Sequence variants of a nanobody modelled against a NifU N-terminal domain protein

The target was the NIF system FeS cluster assembly NifU N-terminal domain-containing protein from Chloroflexota.

Target sequence: MDRQTRIDFILDHYENPRHYGALPDATVTQQGVNPGCGDRVTIYLRVDGDERITAITFEGEGCTISQAGASIVAEMFTGKTLADVEGASAEFILEMFGREIAATRLKCATLGLNATKEAVSRLRITDC

Starting nanobody, numbered sequentially: EVQLVESGGGVVQPGGSLRLSCAASGFTFSRYAMYWYRQAAGIERELIASINFFGFTSYVKSVKGRFTISRDNSENTMYLQMNSLRAEDTGLYYCATVLSPSRFEPAKNHWGQGTLVTVSS

Backbone model:
């Protein structure tokens, strides 16, 4: 995938976020923030009894990279298991954004992923 | 105007195969994840398979190993190859995508009309 196609992809996820909005029946809600720059993402997960993510949505505000990253995460993890989230690395984000763009903005690019991982971690702690 | 049109549904015997298609228009197909949902009578729609921009796929347990999602970006078409069909696979199959008009407006699911798959002996 060439650089211009990646830039267009990022801008599209920013301008047309997938799964945007609060989820009223979320099993867990987790906010992620980047200190000092004001980026924020709130991840909403609905998880069924088989540890499958039946819905994932987000809300947020911030730079193009952080919001596009959250949109990609929401799209990517629909239908995945909690274990899939726990085992995921940032590699798919690096590949989708291109390593040059993502590496210089890693905290932004991974904000949504890290918030999702934190949400899953909270589910593991809260076993009721 | 976003349009998704499913086809390929029909009646098959258990153990049979069927290939569903979803023709897409009104958006840049190659930039969006695409989804297959199914709805059995009296049950909510269930996400069963997805494929993203990079071609990464995901399946629910009940279809993994039997169903294969694919896409052809040059034809703006998504497919679902369904093998080893079972009676519990009977239902309406919808293709879907998620778009937002802008980053200030919530994303909206866009659905096709569905194509009926009946698995009966």
């Amino acid at each position: 995938m060439d650089r211009q196609t990646r830039i267009d992809f990022i801008l599209d996820h920013y301008e047309n976020p997938r799964h945007y909005g609060a989820l009223p029946d979320a099993t867990v809600t987790q906010q992620g923030v980047n200190p000092g720059c004001g980026d924020r993402v709130t991840i909403y997960l609905r998880v069924d009894g088989d540890e499958r993510i039946t819905a994932i949505t987000f809300e947020g505000e911030g730079c193009t990279i952080s919001q596009a990253g959250a949109s990609i995460v929401a799209e990517m993890f629909t239908g995945k298991t909690l274990a899939d989230v726990e085992g995921a690395s940032a590699e798919f984000i690096l590949e989708m954004f291109g390593r040059e763009i993502a590496a210089t903005r890693l905290k932004c690019a991974t904000l949504g992923l890290n918030a999702t991982k934190e949400a899953v971690s909270r589910l593991r702690i809260t076993d009721c | 105007e976003v349009q998704l049109v499913e086809s390929g549904g029909g009646v098959v015997q258990p153990g049979g195969s069927l290939r569903l298609s979803c023709a897409a228009s009104g958006f840049t197909f190659s930039r969006y994840a695409m989804y297959w949902y199914r709805q059995a009578a009296g049950i909510e729609r269930e996400l069963i398979a997805s494929i993203n921009f990079f071609g990464f796929t995901s399946y629910v347990k009940s279809v993994k190993g039997r169903f294969t999602i694919s896409r052809d970006n040059s034809e703006n078409t998504m497919y679902l190859q369904m093998n080893s069909l079972r009676a519990e696979d009977t239902g309406l199959y919808y293709c879907a995508t998620v778009l937002s008009p802008s980053r200030f407006e919530p994303a909206k699911n866009h659905w096709g009309q569905g194509t009926l798959v009946t698995v009966s002996s």

All structures were predicted, and the effect of each mutation was inferred from those predictions rather than measured.

Mutant 1. With p.Phe53Ile, the complex was predicted to form less readily. The mutation replaced an aromatic ring in CDR2 with a smaller, branched side chain. Neither version docked reliably, so no contact could explain the decline, and the starting sequence remained the baseline.

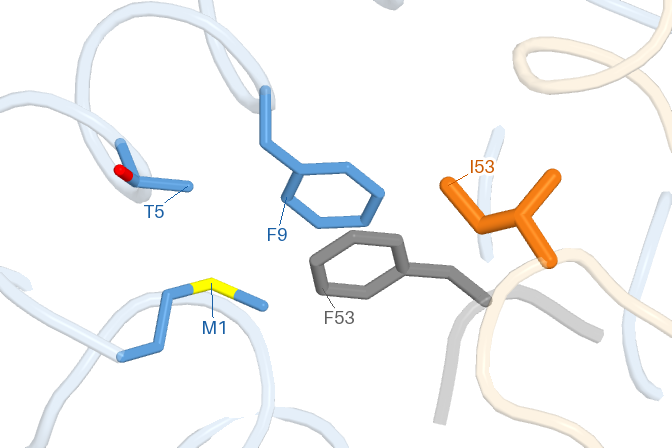
The p.Phe53Ile site, with the old side chain in gray, the new one in orange and target Met1, Thr5 and Phe9 in blue. Each close-up shows one of several predicted models, with close polar atoms joined by dashes; a bond that most other predictions lack is treated as absent in the text.

Mutant 2. Predicted binding after p.Ala33Lys/p.Ser50Leu was weaker. Small residues in CDR1 and CDR2 gave way to bulkier ones, one of them charged. Crowding was possible, but the binder's placement stayed too uncertain to tell, and the pair was dropped.

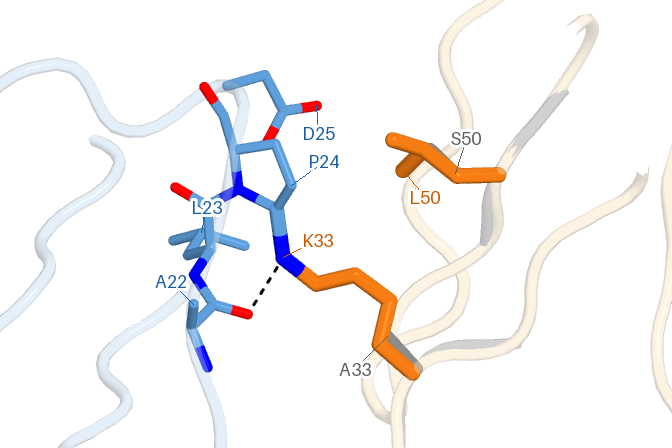
The p.Ala33Lys/p.Ser50Leu sites with target Ala22, Leu23, Pro24 and Asp25, the old binder superimposed on the new pose.

Mutant 3. Given p.Tyr35Arg, the nanobody was expected to bind worse. A flexible cation replaced a CDR1 aromatic ring, again without a dependable model of the interface. Tyr35 was retained.

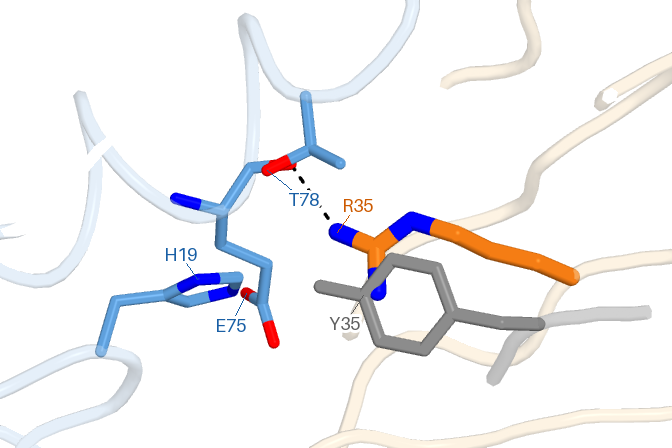
The p.Tyr35Arg site with target His19, Glu75 and Thr78.

Mutant 4. Against the baseline, p.Leu99Arg was predicted to give a better binder. The nanobody now adopted a defined position, although Arg99 in CDR3 only grazed target Pro17 and Arg18, too little to explain the gain. This mutant became the baseline.

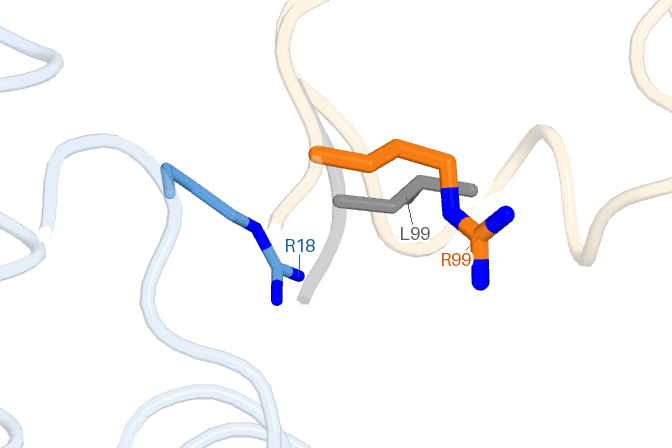
The p.Leu99Arg site with target Arg18.

Mutant 5. With p.Phe56Ser, the complex was predicted to form far more readily. Phe56 in CDR2 had rested against target Met76 and Met96, whereas Ser56 hydrogen-bonded to target Lys80. Neighbouring binder rings took over the methionines, Phe53 reaching Met96 and Phe54 leaving target Met1 for Met76. Binder Ser50 gained a hydrogen bond to the target Thr78 backbone, while binder Ser58 lost its packing against Lys80. Removing one ring may have let the other two fit the hydrophobic patch better. The mutation was carried forward.

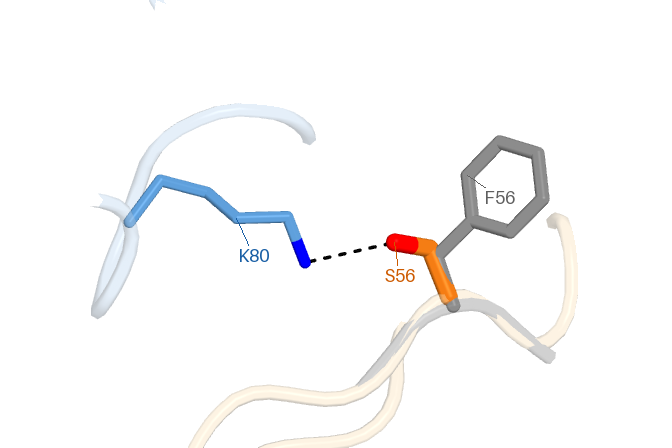
The p.Phe56Ser site with target Lys80, the old binder superimposed on the new pose.

Mutant 6. Modelled binding after p.Ser56Ala/p.Ser58Gly was much weaker. Ala56 lost the hydrogen bond to target Lys80 and found no stable partner. Ser58 had lain against target Gly79, but Gly58 merely brushed Lys80. New packing between framework Val60 and target Arg52 did not compensate. At least one of these CDR2 serines appeared important, and both were kept.

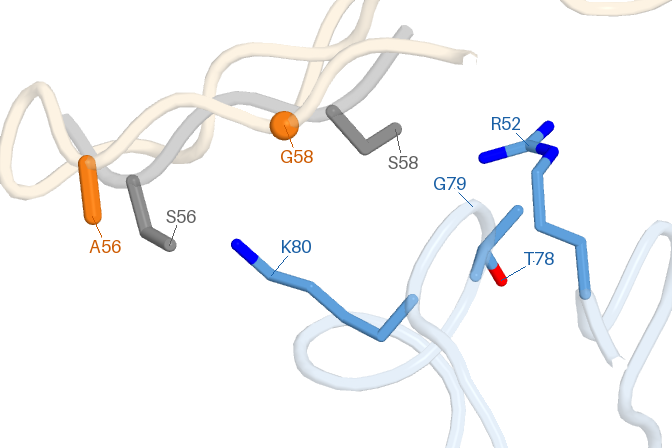
The p.Ser56Ala/p.Ser58Gly sites with target Arg52, Thr78, Gly79 and Lys80.

Mutant 7. Given p.Arg31Glu/p.Ser100Phe, the nanobody was expected to bind far worse. In the baseline, the backbone of CDR1 Arg31 bonded to target Arg18, and CDR3 Ser100 sat against target Pro17, hydrogen-bonding to its backbone through both main chain and hydroxyl. The mutant could not be placed reliably and was discarded. Either the charge reversal or the added bulk could have been responsible.

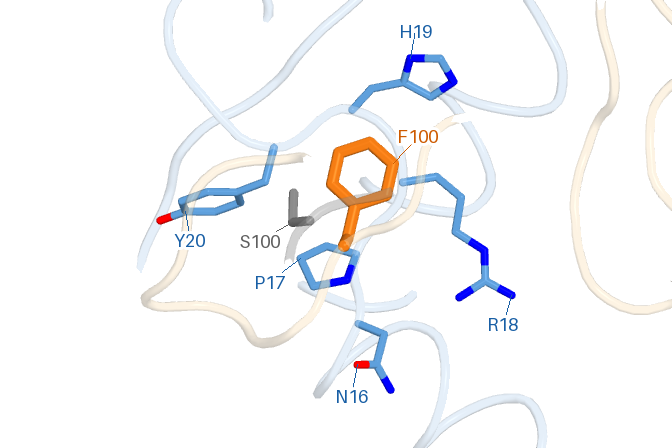
The p.Ser100Phe site with target Asn16 to Tyr20, the mutant superimposed on the earlier pose.

Mutant 8. Relative to the baseline, p.Arg31Asn/p.Phe53Leu was predicted to give a much poorer binder. Asn31 preserved the backbone bond to target Arg18 and added contact with target Phe9. Leu53 still met target Phe9 and Met96 but no longer reached Met1. These modest changes did not account for so large a decline. Neither mutation was kept.

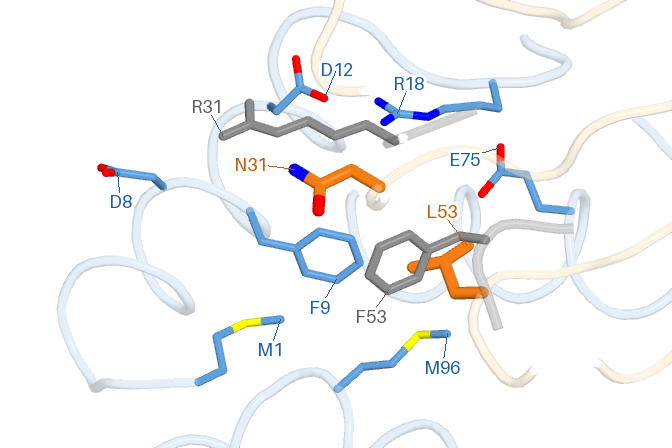
The p.Arg31Asn/p.Phe53Leu sites with target Met1, Phe9, Arg18 and Met96 among those drawn.

Mutant 9. With p.Ser58Asp, the complex was predicted to form far less readily. Asp58 stayed against target Gly79 and formed salt bridges with target Arg52 and Lys80, but it also approached target Asp84, and binder Ser50 lost its bond to the target Thr78 backbone. Repulsion and the cost of desolvating a carboxylate plausibly outweighed the new ion pairs. The baseline stood.

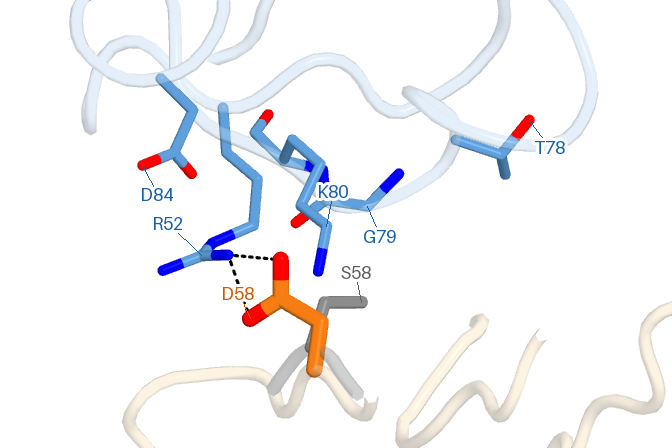
The p.Ser58Asp site with target Arg52, Thr78, Gly79, Lys80 and Asp84.

Mutant 10. Computed binding after p.Ser100Tyr was much weaker. Where Ser100 had packed and hydrogen-bonded against target Pro17, tyrosine left no dependable binding position. Together with mutant 7, this suggested that the close approach of the two backbones left no room for a ring. Ser100 was retained.

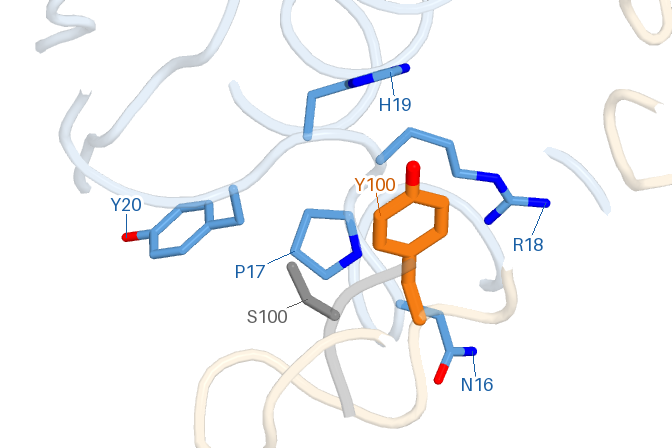
The p.Ser100Tyr site with target Asn16 to Tyr20.

Mutant 11. Given p.Ser102Pro, the nanobody was expected to bind worse. Ser102 in CDR3 had skimmed target Glu15 and Pro17, and proline skimmed only Glu15. Contacts appeared elsewhere, between binder Phe104 and target Tyr20 and from framework Leu47 and Val60 to target Arg52. These left the decline unexplained, although proline may have constrained the loop unfavorably. The mutation was dropped.

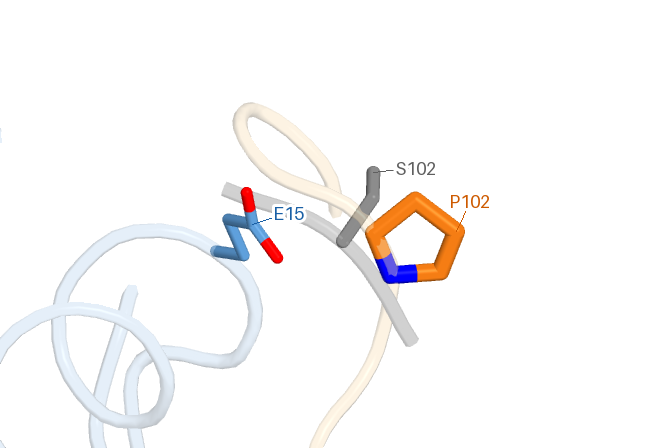
The p.Ser102Pro site with target Glu15.

Mutant 12. Against the baseline, p.Phe53Tyr/p.Ser56Glu was predicted to leave binding about the same. Tyr53 kept target Phe9 and Met96, exchanged Met1 for Glu75 and Met76, and hydrogen-bonded to His13 and Glu75. Glu56 turned the hydrogen bond with target Lys80 into a salt bridge, while binder Asn52 and Ser58 gained packing against target Met76 and Lys80, respectively. The added interactions brought no clear net benefit, so the baseline was unchanged.

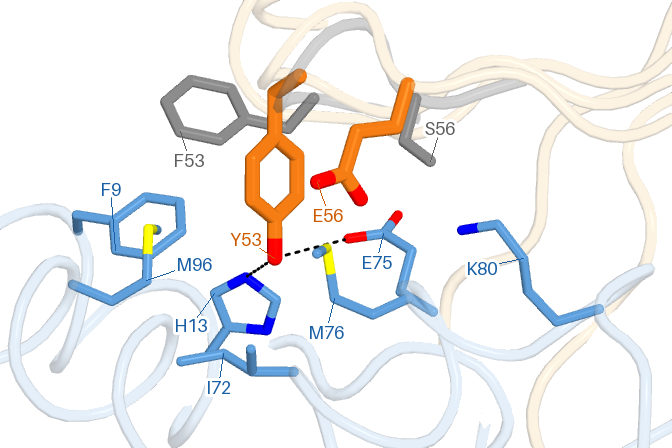
The p.Phe53Tyr/p.Ser56Glu sites with target Phe9, His13, Ile72, Glu75, Met76, Lys80 and Met96.

Mutant 13. With p.Phe53Tyr/p.Asn109Tyr, the complex was predicted to form more readily. Phe53 had contacted target Met1, Phe9 and Met96, whereas Tyr53 lay against His13, Glu75 and Met96 and hydrogen-bonded to His13. Its hydroxyl may have suited the polar rim of this patch. Binder Arg31 gained contact with target Phe9, and a backbone bond to target Arg52 passed from binder Tyr59 to Leu47. CDR3 position 109 made no persistent contact before or after, but an indirect contribution could not be excluded. Both mutations entered the baseline.

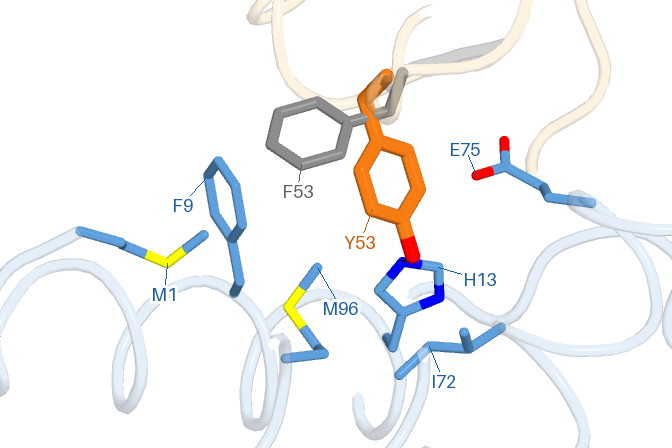
The p.Phe53Tyr site with target Met1, Phe9, His13, Ile72, Glu75 and Met96.

Mutant 14. Predicted binding after p.Arg31Tyr/p.Ala107Gln was stronger. Tyr31 preserved the contacts with target Phe9 and Arg18 and extended along the helix to Asp8 and Asp12. Binder Tyr32 gained hydrogen bonds to Asp12 and Arg18. In CDR3, Gln107 kept alanine's packing against target His19 and backbone pairing with target Tyr20, trading Tyr20 packing for a hydrogen bond to His19. Binder Arg99 lost a bond to target Asn16. The broader helix coverage, the new amide bond partner or both could have helped, and the pair was carried forward.

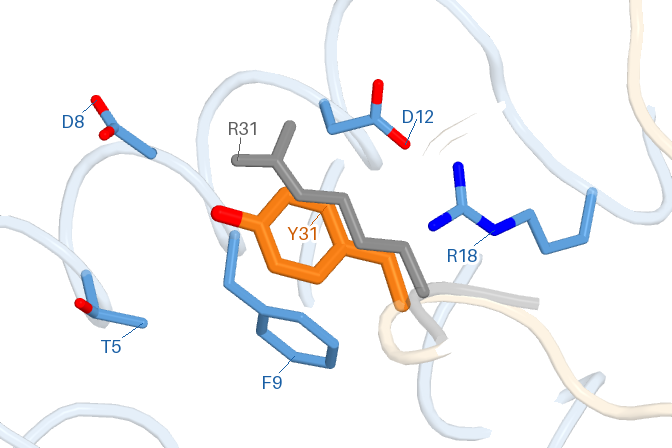
The p.Arg31Tyr site with target Thr5, Asp8, Phe9, Asp12 and Arg18.

Mutant 15. Given p.Tyr53Met/p.Arg103Phe, the nanobody was expected to bind far worse. In the baseline, Tyr53 now rested on target Met1 and Phe9, while CDR3 Arg103 lay along target Tyr14 and Glu15 and paired with the Glu15 backbone. The mutant had no reliable placement and was discarded. Losing the ring at 53 could not be separated from replacing a cation beside an acidic residue.

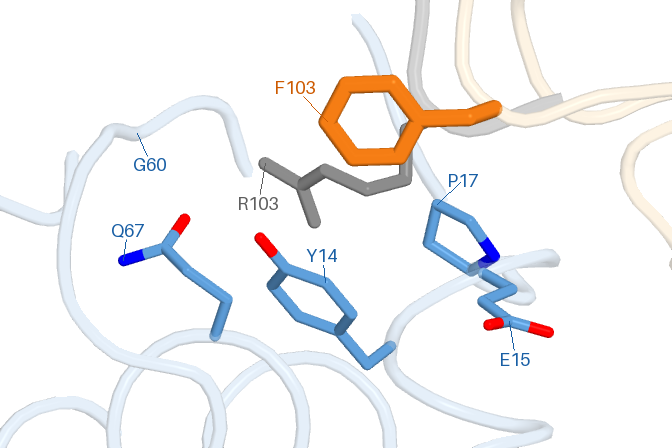
The p.Arg103Phe site with target Tyr14, Glu15, Pro17, Gly60 and Gln67, the mutant superimposed on the earlier pose.

Mutant 16. Compared with the baseline, p.Thr57Glu/p.Tyr59Glu was predicted to give a much poorer binder. In CDR2, position 57 went from glancing contact to a backbone hydrogen bond with target Lys80, and position 59 still only brushed target Arg52. Binder Tyr31 and Asn52 gained contacts with target Thr5 and Met76, respectively. However, the framework Leu47 bond and Val60 packing to Arg52 were lost, as was binder Ser58's contact with target Gly79. The added charges may have displaced this edge of the interface, and neither was kept.

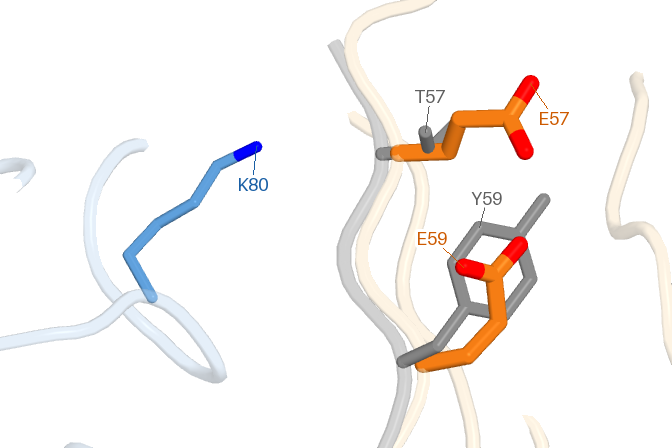
The p.Thr57Glu/p.Tyr59Glu sites with target Lys80.

The best design was mutant 14, carrying p.Arg31Tyr/p.Phe53Tyr/p.Phe56Ser/p.Leu99Arg/p.Ala107Gln/p.Asn109Tyr. It had a confidently modelled interface and was predicted to bind far better than the starting nanobody.

Final sequence: EVQLVESGGGVVQPGGSLRLSCAASGFTFSYYAMYWYRQAAGIERELIASINYFGSTSYVKSVKGRFTISRDNSENTMYLQMNSLRAEDTGLYYCATVRSPSRFEPQKYHWGQGTLVTVSS

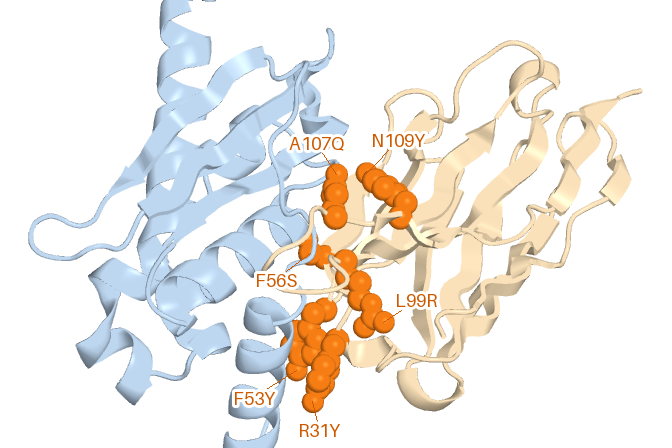
The final complex, with the target in pale blue, the binder in pale orange and side chains differing from the start as orange spheres.

Overall, the predictions favored aromatic residues against the target's helices: binder Tyr31 and Tyr32 around target Asp8, Phe9 and Asp12, Tyr53 near Met1 and Phe9, and Phe54 on Met76, Phe92 and Met96. Target loops suited small polar side chains, with binder Ser50, Ser56 and Ser58 along Thr78 to Lys80 and Ser100 against Pro17. Binder Tyr35, Val98 and Gln107 surrounded target His19, and backbone hydrogen bonds tied CDR3 to target Glu15, Asn16, Pro17 and Tyr20, binder Ala33 to target Glu75, and framework Leu47 to target Arg52. Arginine was preferred to leucine at binder position 99 despite little direct contact.

The predictions disfavored binder phenylalanine at 56, tyrosine at 100, aspartate at 58, proline at 102, isoleucine at 53 and arginine at 35. They also disfavored removing both hydroxyls at 56 and 58, or placing glutamates at both 57 and 59. Neither mutant that added a salt bridge to target Lys80 improved predicted binding.